A helical minibinder against an ArnR1-like winged helix-turn-helix domain

A phenylalanine on one of the target's helices offers its ring to both interface helices of an 89-residue minibinder. The target is an ArnR1-like winged helix-turn-helix domain-containing protein from Methanosarcinales. All structures and binding effects described here are inferred by computation, not observed in experiments.

Target sequence: MKRSRLEIMLSILKAAENGANKAKVVRNANLNFAAASKYLDFLSEGGFISLDKDIYTTTKKGLEYIEKLEEISIKEF

Starting binder: SDEELREALRKAKRLLVRAIAKLIDEGNKEAIKKLFGFYIEVSDAEDDLSLKGKLREGFKFVRRVMREAGLEETAEELEELEEEVMGAD

Co-folded model of the target and the binder:
Amino acid sequence: MKRSRLEIMLSILKAAENGANKAKVVRNANLNFAAASKYLDFLSEGGFISLDKDIYTTTKKGLEYIEKLEEISIKEF
Amino acid sequence: SDEELREALRKAKRLLVRAIAKLIDEGNKEAIKKLFGFYIEVSDAEDDLSLKGKLREGFKFVRRVMREAGLEETAEELEELEEEVMGAD
């Protein structure tokens, strides 16, 4: 099943809400390592997720974007 | 040089991140998907500079998408970076 890029971003932001290492992100978002790295780099550069001691944590900005991304995904229907 | 090209590609990635953030705030799903697709292509080219030539159509496409979404200044910035990337042999 092919997911949209928005669904993948949402999955990562949710997986990291309370902190996640990269392995947990890969597992929970059902990605391979290389794909997860590109998404995490994007989310980190945008300030949606932060990295501290190998733990990715969704930022306040990222939490606000979870709500926005869910609205966008729902409106597809 | 290779480093100058990589720096231009990094600048393009930062611009795309800013643009996508604005589009998320506006709820413009189709533009978000299109720009993120190009972000991945630029990232791939940063990893393998031989892919630079494949970015030509993406630069044109994304500039149009940005202008249609009301991001005219961002499209102008991208055009400048396009010149740096495509002219930096």

The ring belongs to target F42, which meets V17 and I20 of the binder's first helix and F36 and Y39 of its second. The first helix also reaches target Y65 and L69, while the second runs from target L6 and I72 to K38. All mutations are in the binder, and each mutant is made from and compared with the best design so far, initially the starting binder.

1. V17N/K29V is predicted to impair binding. Originally V17 lies against target F42 and E45, while K29 touches target L6 and I72 and forms a salt bridge with E76. Asparagine brings a polar amide to an aromatic surface, and valine lacks lysine's reach and charge. Either could be costly, but the mutant cannot be placed reliably on the target.

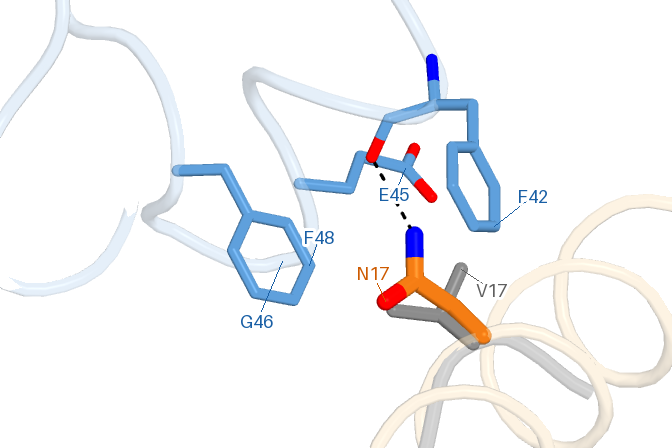
V17N near target F42, E45, G46 and F48, with the old side chain in gray, the new one in orange and target residues in blue. Only one of the repeated predictions is pictured each time, with dashes for its possible hydrogen bonds; the text follows the consensus of the predictions, so the two can differ.

2. With F36M/E68A, predicted affinity is essentially unchanged. Methionine meets the same target residues as phenylalanine, R5, M9, Y39 and F42, so this hydrophobic position does not seem to need a ring. Binder residue 68 makes no lasting contact in either form. Elsewhere, binder K33 loses its salt bridge to target E76.

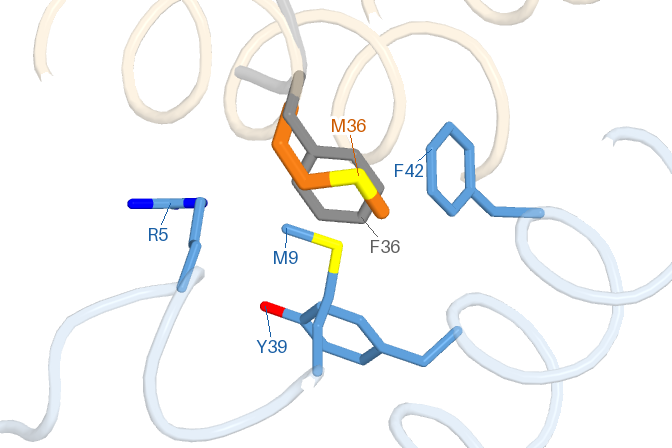
F36M among target R5, M9, Y39 and F42.

3. Predicted affinity falls sharply with I24W/I32L. Before mutation, I24 rests against target Y65, K68 and L69, and I32 against target L6. Tryptophan may be too large for its space, and leucine branches differently from isoleucine, but with no dependable model of the complex, crowding is only a conjecture.

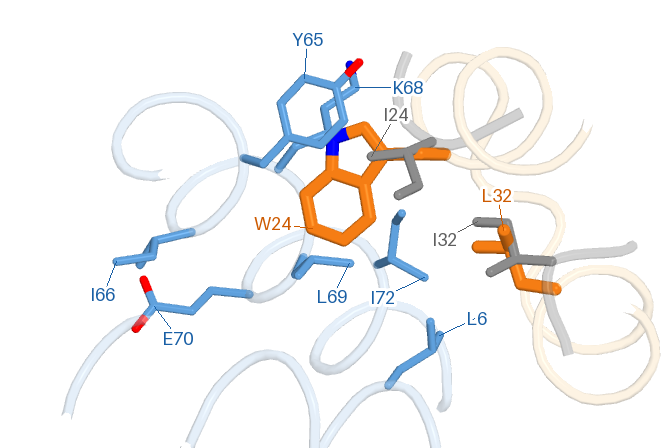
I24W/I32L laid onto the earlier design's pose, near target L6, Y65, K68, L69 and I72.

4. I24V/K33D leaves the modelled interface about as good as before. The smaller valine keeps target Y65 and L69 but loses K68. At position 33, aspartate exchanges lysine's salt bridge to target E76 for a salt bridge and backbone hydrogen bonds with target R5. The gains and losses may cancel.

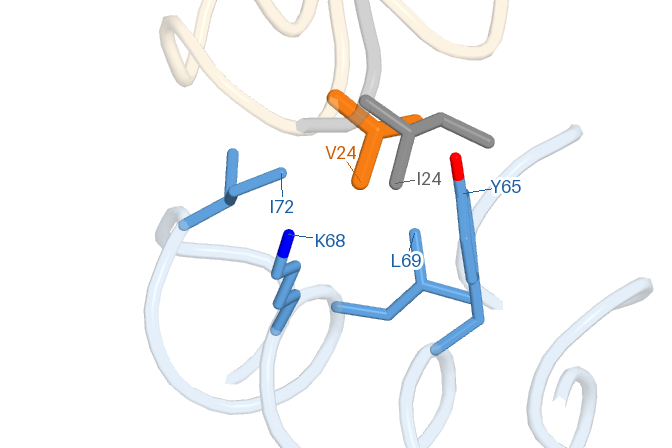
I24V beside target Y65, K68, L69 and I72.

5. For K33E/F36M, predicted affinity rises greatly. E33 gives up the bridge to target E76, lies along target S4 and R5, and hydrogen-bonds to S4 and the backbone of R5 and L6. Here a target helix begins, where unpaired backbone NH groups suit a carboxylate. M36 keeps the contacts of F36 and made little difference in mutant 2, so glutamate is the likelier cause, although the two may cooperate. Both mutations are carried forward.

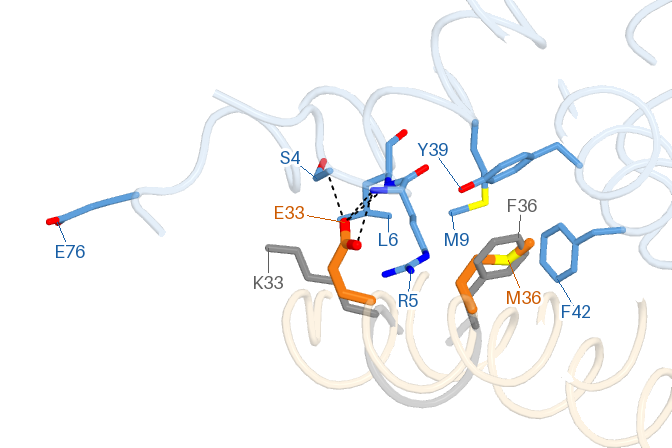
K33E/F36M with target S4, R5, L6, M9, Y39, F42 and E76.

6. The modelled interface deteriorates with K29R/Y39F. Arginine keeps lysine's contacts with target L6 and I72 and adds a hydrogen bond to the I72 backbone. Binder F39 still touches target F42 but, lacking tyrosine's hydroxyl, loses hydrogen bonds to the F42 backbone and target E45. That loss plausibly outweighs the new bond.

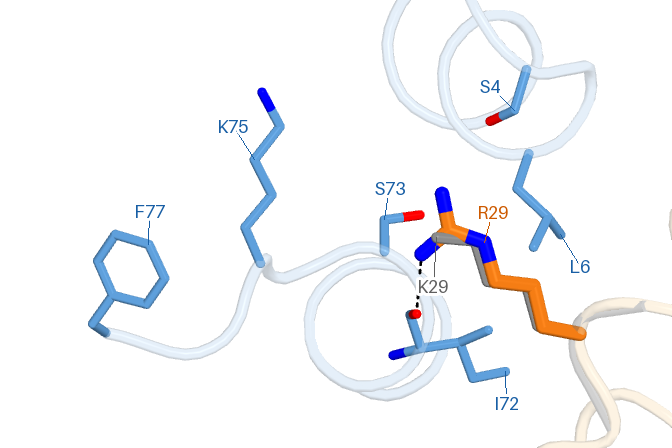
K29R near target S4, L6, I72 and S73.

7. A21I/I40L is predicted to improve binding. Where alanine only grazes target F48 and Y65, isoleucine settles against G46 and F48, probably filling room left by the glycine's lack of a side chain. Residue 40 shifts from target K38 to target Y39, a suitable partner for leucine. Binder D25, K29 and I32 also gain contact with target Y65, S73 and I72, respectively. The mutations share the credit, and both are kept.

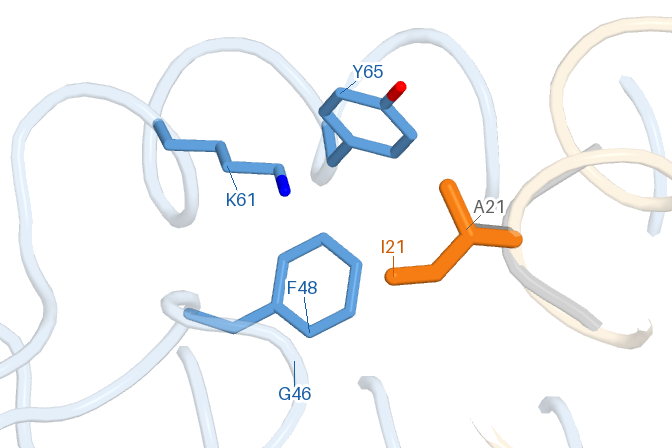
A21I beside target G46, F48, K61 and Y65.

8. With E33Y/Y39F, predicted affinity is much lower. Y33 merely leans on target R5, without any of glutamate's hydrogen bonds to target S4, R5 and L6. Binder F39 again loses the bond to the target F42 backbone, and binder K29 leaves target L6 and S73. Ring contacts appear to be a poor substitute for these polar anchors.

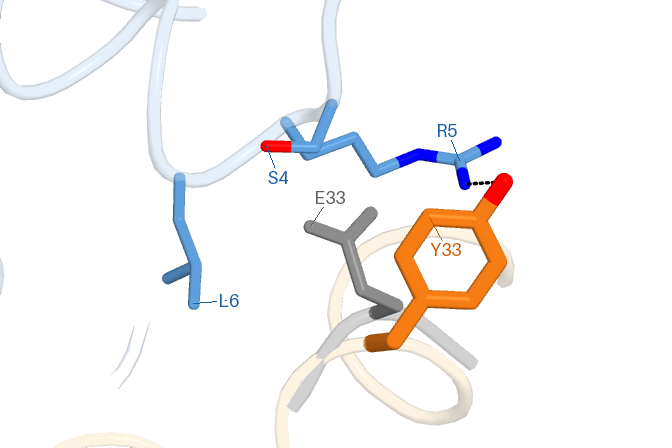
E33Y near target S4, R5 and L6.

9. Predicted affinity decreases with K29R/M36F. R29 gains a salt bridge to target E76 but loses lysine's contact and backbone hydrogen bond with target S73. F36 meets the same residues as methionine, while binder E33 loses target S4 and gains a salt bridge to R5. The new charge pairs seem not to repay the lost hydrogen bonds.

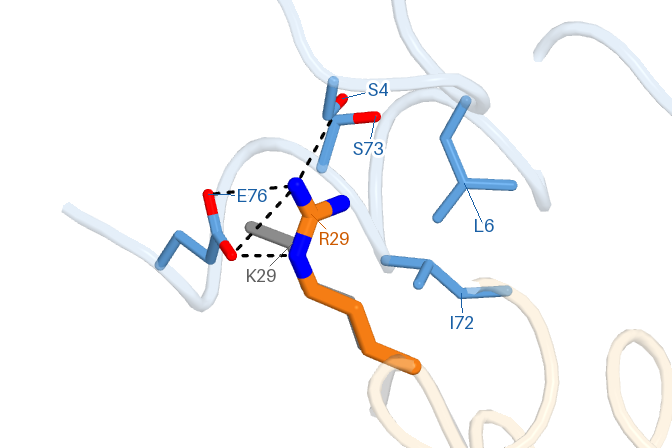
K29R near target S4, L6, I72, S73 and E76.

10. E33W/Y39L is predicted to impair binding severely. Tryptophan cannot accept glutamate's hydrogen bonds from the target R5 and L6 backbone, and leucine lacks the ring and hydroxyl that engage target F42. No trustworthy binding arrangement emerges, so the explanation rests on chemistry alone.

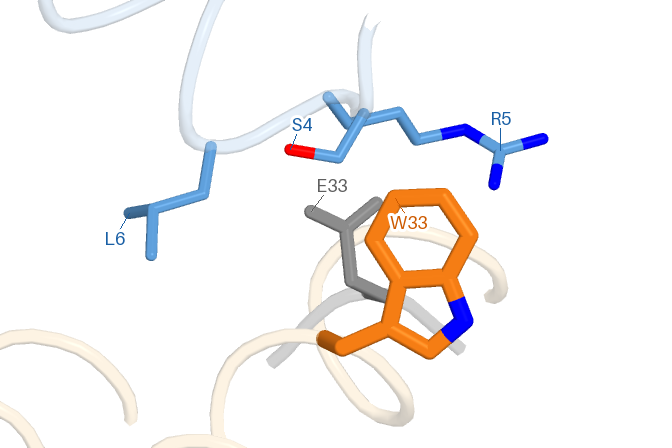
E33W near target S4, R5 and L6.

11. For E33R/L40S, the modelled interface deteriorates greatly. R33 only brushes target R5, and glutamate's hydrogen bonds are gone, as expected of a positive group facing backbone NH groups and another arginine. Serine trades leucine's hydrophobic contact with target Y39 for a hydrogen bond to target K38.

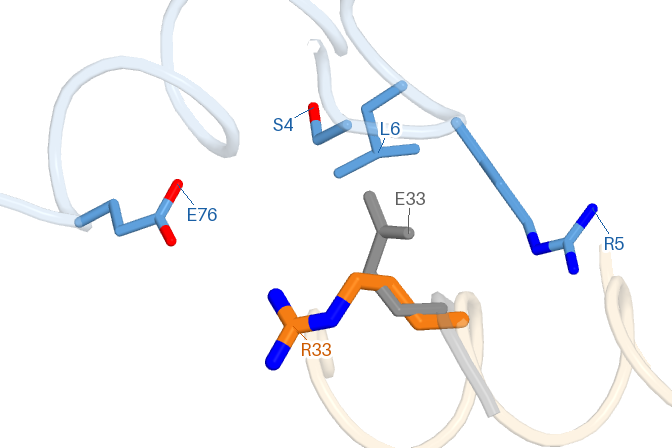
E33R with target S4, R5, L6 and E76.

12. I24E/I32M brings a large decrease in predicted affinity, and the binder's placement becomes uncertain. Glutamate puts a charge where I24 lies against target Y65 and L69, and flexible methionine replaces the isoleucine touching target L6 and I72. The cost of burying a carboxylate is a likely contributor.

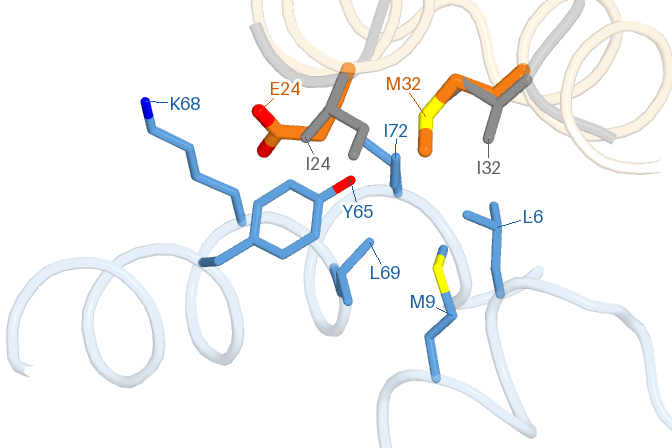
I24E/I32M near target L6, M9, Y65, L69 and I72.

13. Predicted affinity is far lower for K29Y/M36F. Y29 touches target L6, I72 and E76, but lysine's contact and backbone hydrogen bond with target S73 disappear. F36 keeps methionine's partners. As in mutant 9, either the loss of lysine or the stiffer ring at 36 could matter, and the contacts do not explain why this loss is larger.

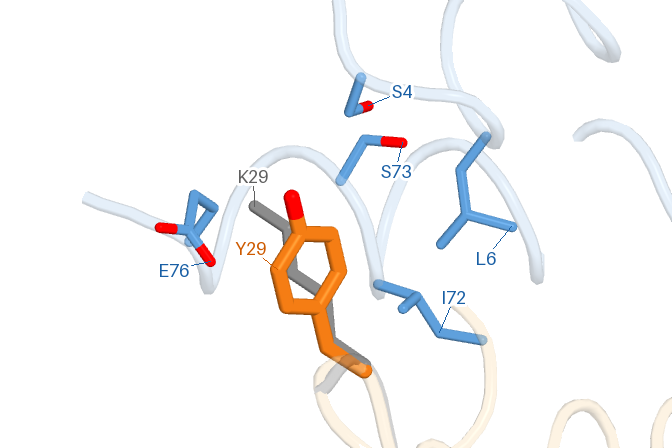
K29Y near target S4, L6, I72, S73 and E76.

14. With I24D/I32W, predicted affinity falls steeply. Aspartate presents a charge to target Y65 and L69, while tryptophan adds considerable bulk beside target L6 and I72. As with the other mutants that replace both isoleucines, modelling finds no convincing complex, and the two effects cannot be separated.

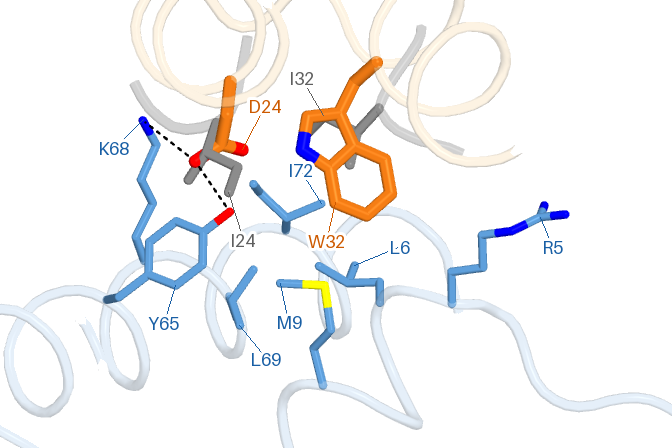
I24D/I32W near target L6, M9, Y65, L69 and I72.

15. The modelled interface deteriorates markedly with E33Y/G37Y. Y37 lies against target R5, which glycine scarcely reaches. Y33 touches target S4 and L6 and keeps a hydrogen bond to S4, but loses those to the R5 and L6 backbone. This suggests that the backbone bonds are central to glutamate's value.

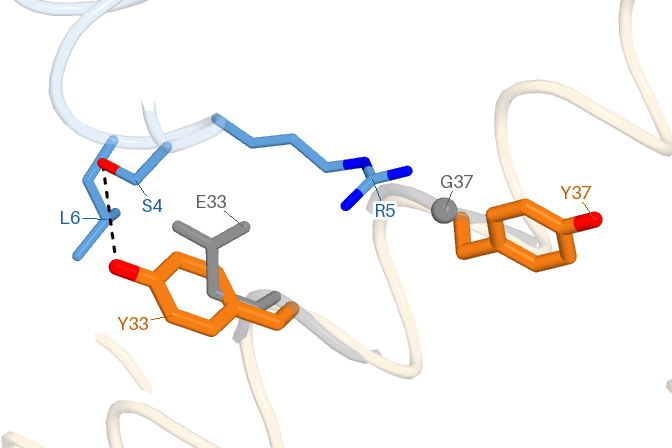
E33Y/G37Y beside target S4, R5 and L6.

16. E33P/D44S is predicted to impair binding strongly. Proline touches target L6 and retains a hydrogen bond from its own backbone to target R5, but it has no carboxylate and may distort the binder's helix. S44 loses aspartate's salt bridge and makes only a glancing contact with target K38.

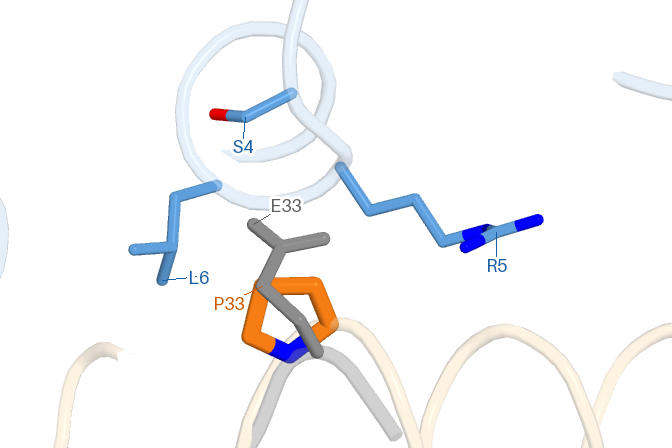
E33P near target S4, R5 and L6.

17. For I24D/D25V, predicted affinity decreases greatly. D24 holds no stable contact with the target, giving up isoleucine's fit against Y65 and L69. V25 touches target Y65 and I72 but cannot make aspartate's hydrogen bond to Y65. Moving the acid one place along the helix apparently mismatches both positions, despite new salt bridges elsewhere.

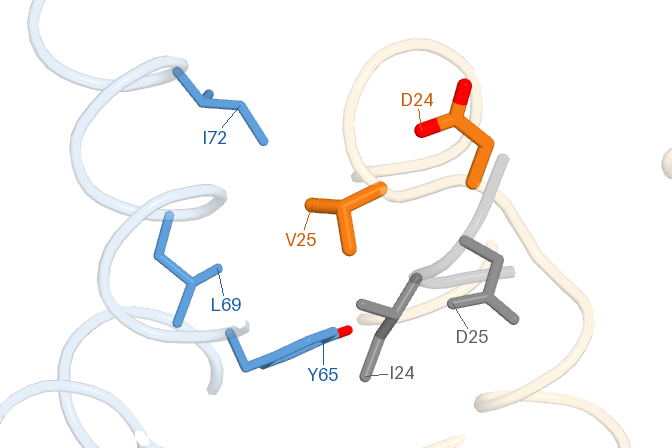
I24D/D25V near target Y65, L69 and I72, with the old binder laid onto the new pose.

18. G37W/D47N has little effect on predicted affinity. Tryptophan makes fuller contact with target R5 than glycine does, while N47 loses aspartate's salt bridge to target K38. Either both changes are minor or they offset each other. The tolerance of a large ring at 37 points to E33Y as the main liability in mutant 15.

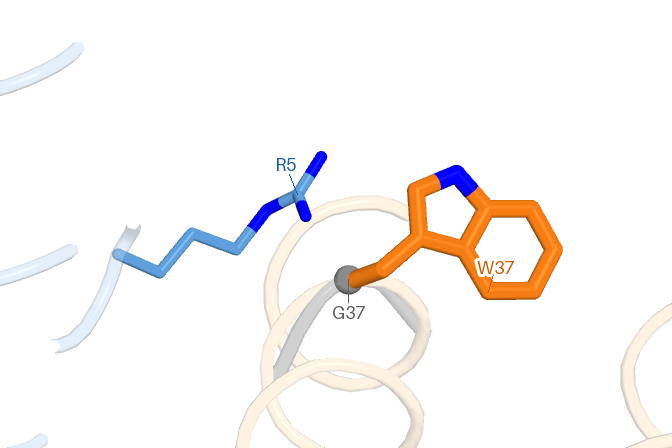
G37W beside target R5.

19. Predicted affinity holds roughly level with G27F/D47G. In the loop between the binder's first two helices, phenylalanine reaches target E71 and I72, where glycine only skims K68, I72 and K75. G47 loses the bridge to target K38, while binder D25 gains one to target K68. Again, added aromatic contact at the rim brings no net benefit.

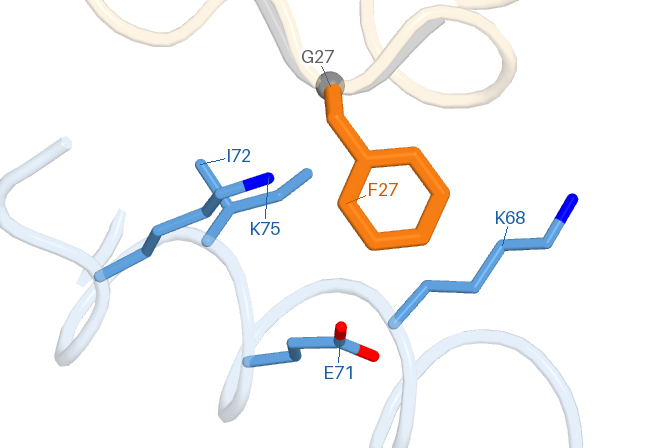
G27F near target K68, E71, I72 and K75.

The best design overall is mutant 7, which carries A21I/K33E/F36M/I40L. Its interface is modelled with confidence, and its predicted affinity is much higher than that of the starting binder.

Final binder: SDEELREALRKAKRLLVRAIIKLIDEGNKEAIEKLMGFYLEVSDAEDDLSLKGKLREGFKFVRRVMREAGLEETAEELEELEEEVMGAD

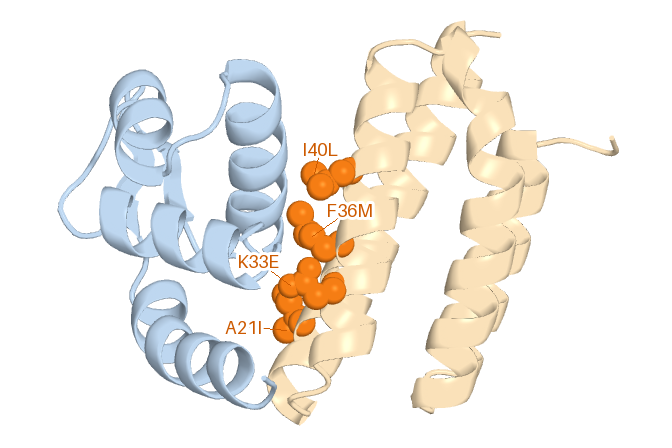
The final complex, with the target in pale blue, the binder in pale orange and side chains that differ from the start as orange spheres.

The predictions favor a binder that pairs a fitted hydrophobic surface with hydrogen bonds to the target backbone, though paired mutations make each single assignment an inference. The clearest preference is for glutamate at binder position 33, facing target S4, R5 and L6. Every mutant with an aromatic residue, arginine or proline there has much lower predicted affinity. Binder K29 is favored for reaching the target S73 backbone, and binder Y39 for offering both a ring and a hydroxyl to target F42.

The favored nonpolar side chains are mostly of moderate size: binder V17, I20 and M36 around target F42, I21 against target G46 and F48, I24 against target Y65 and L69, I32 against target L6 and I72, and L40 against target Y39. Acids or tryptophan at 24 are best avoided, as is replacing both 24 and 32. Binder D25 and D44 supply polar contacts to target Y65 and K38 that appear worth keeping, whereas D47 seems replaceable. Extra rings at 27 or 37 are tolerated without predicted gain, and new salt bridges do not appear to make up for a lost backbone hydrogen bond or a poor hydrophobic fit.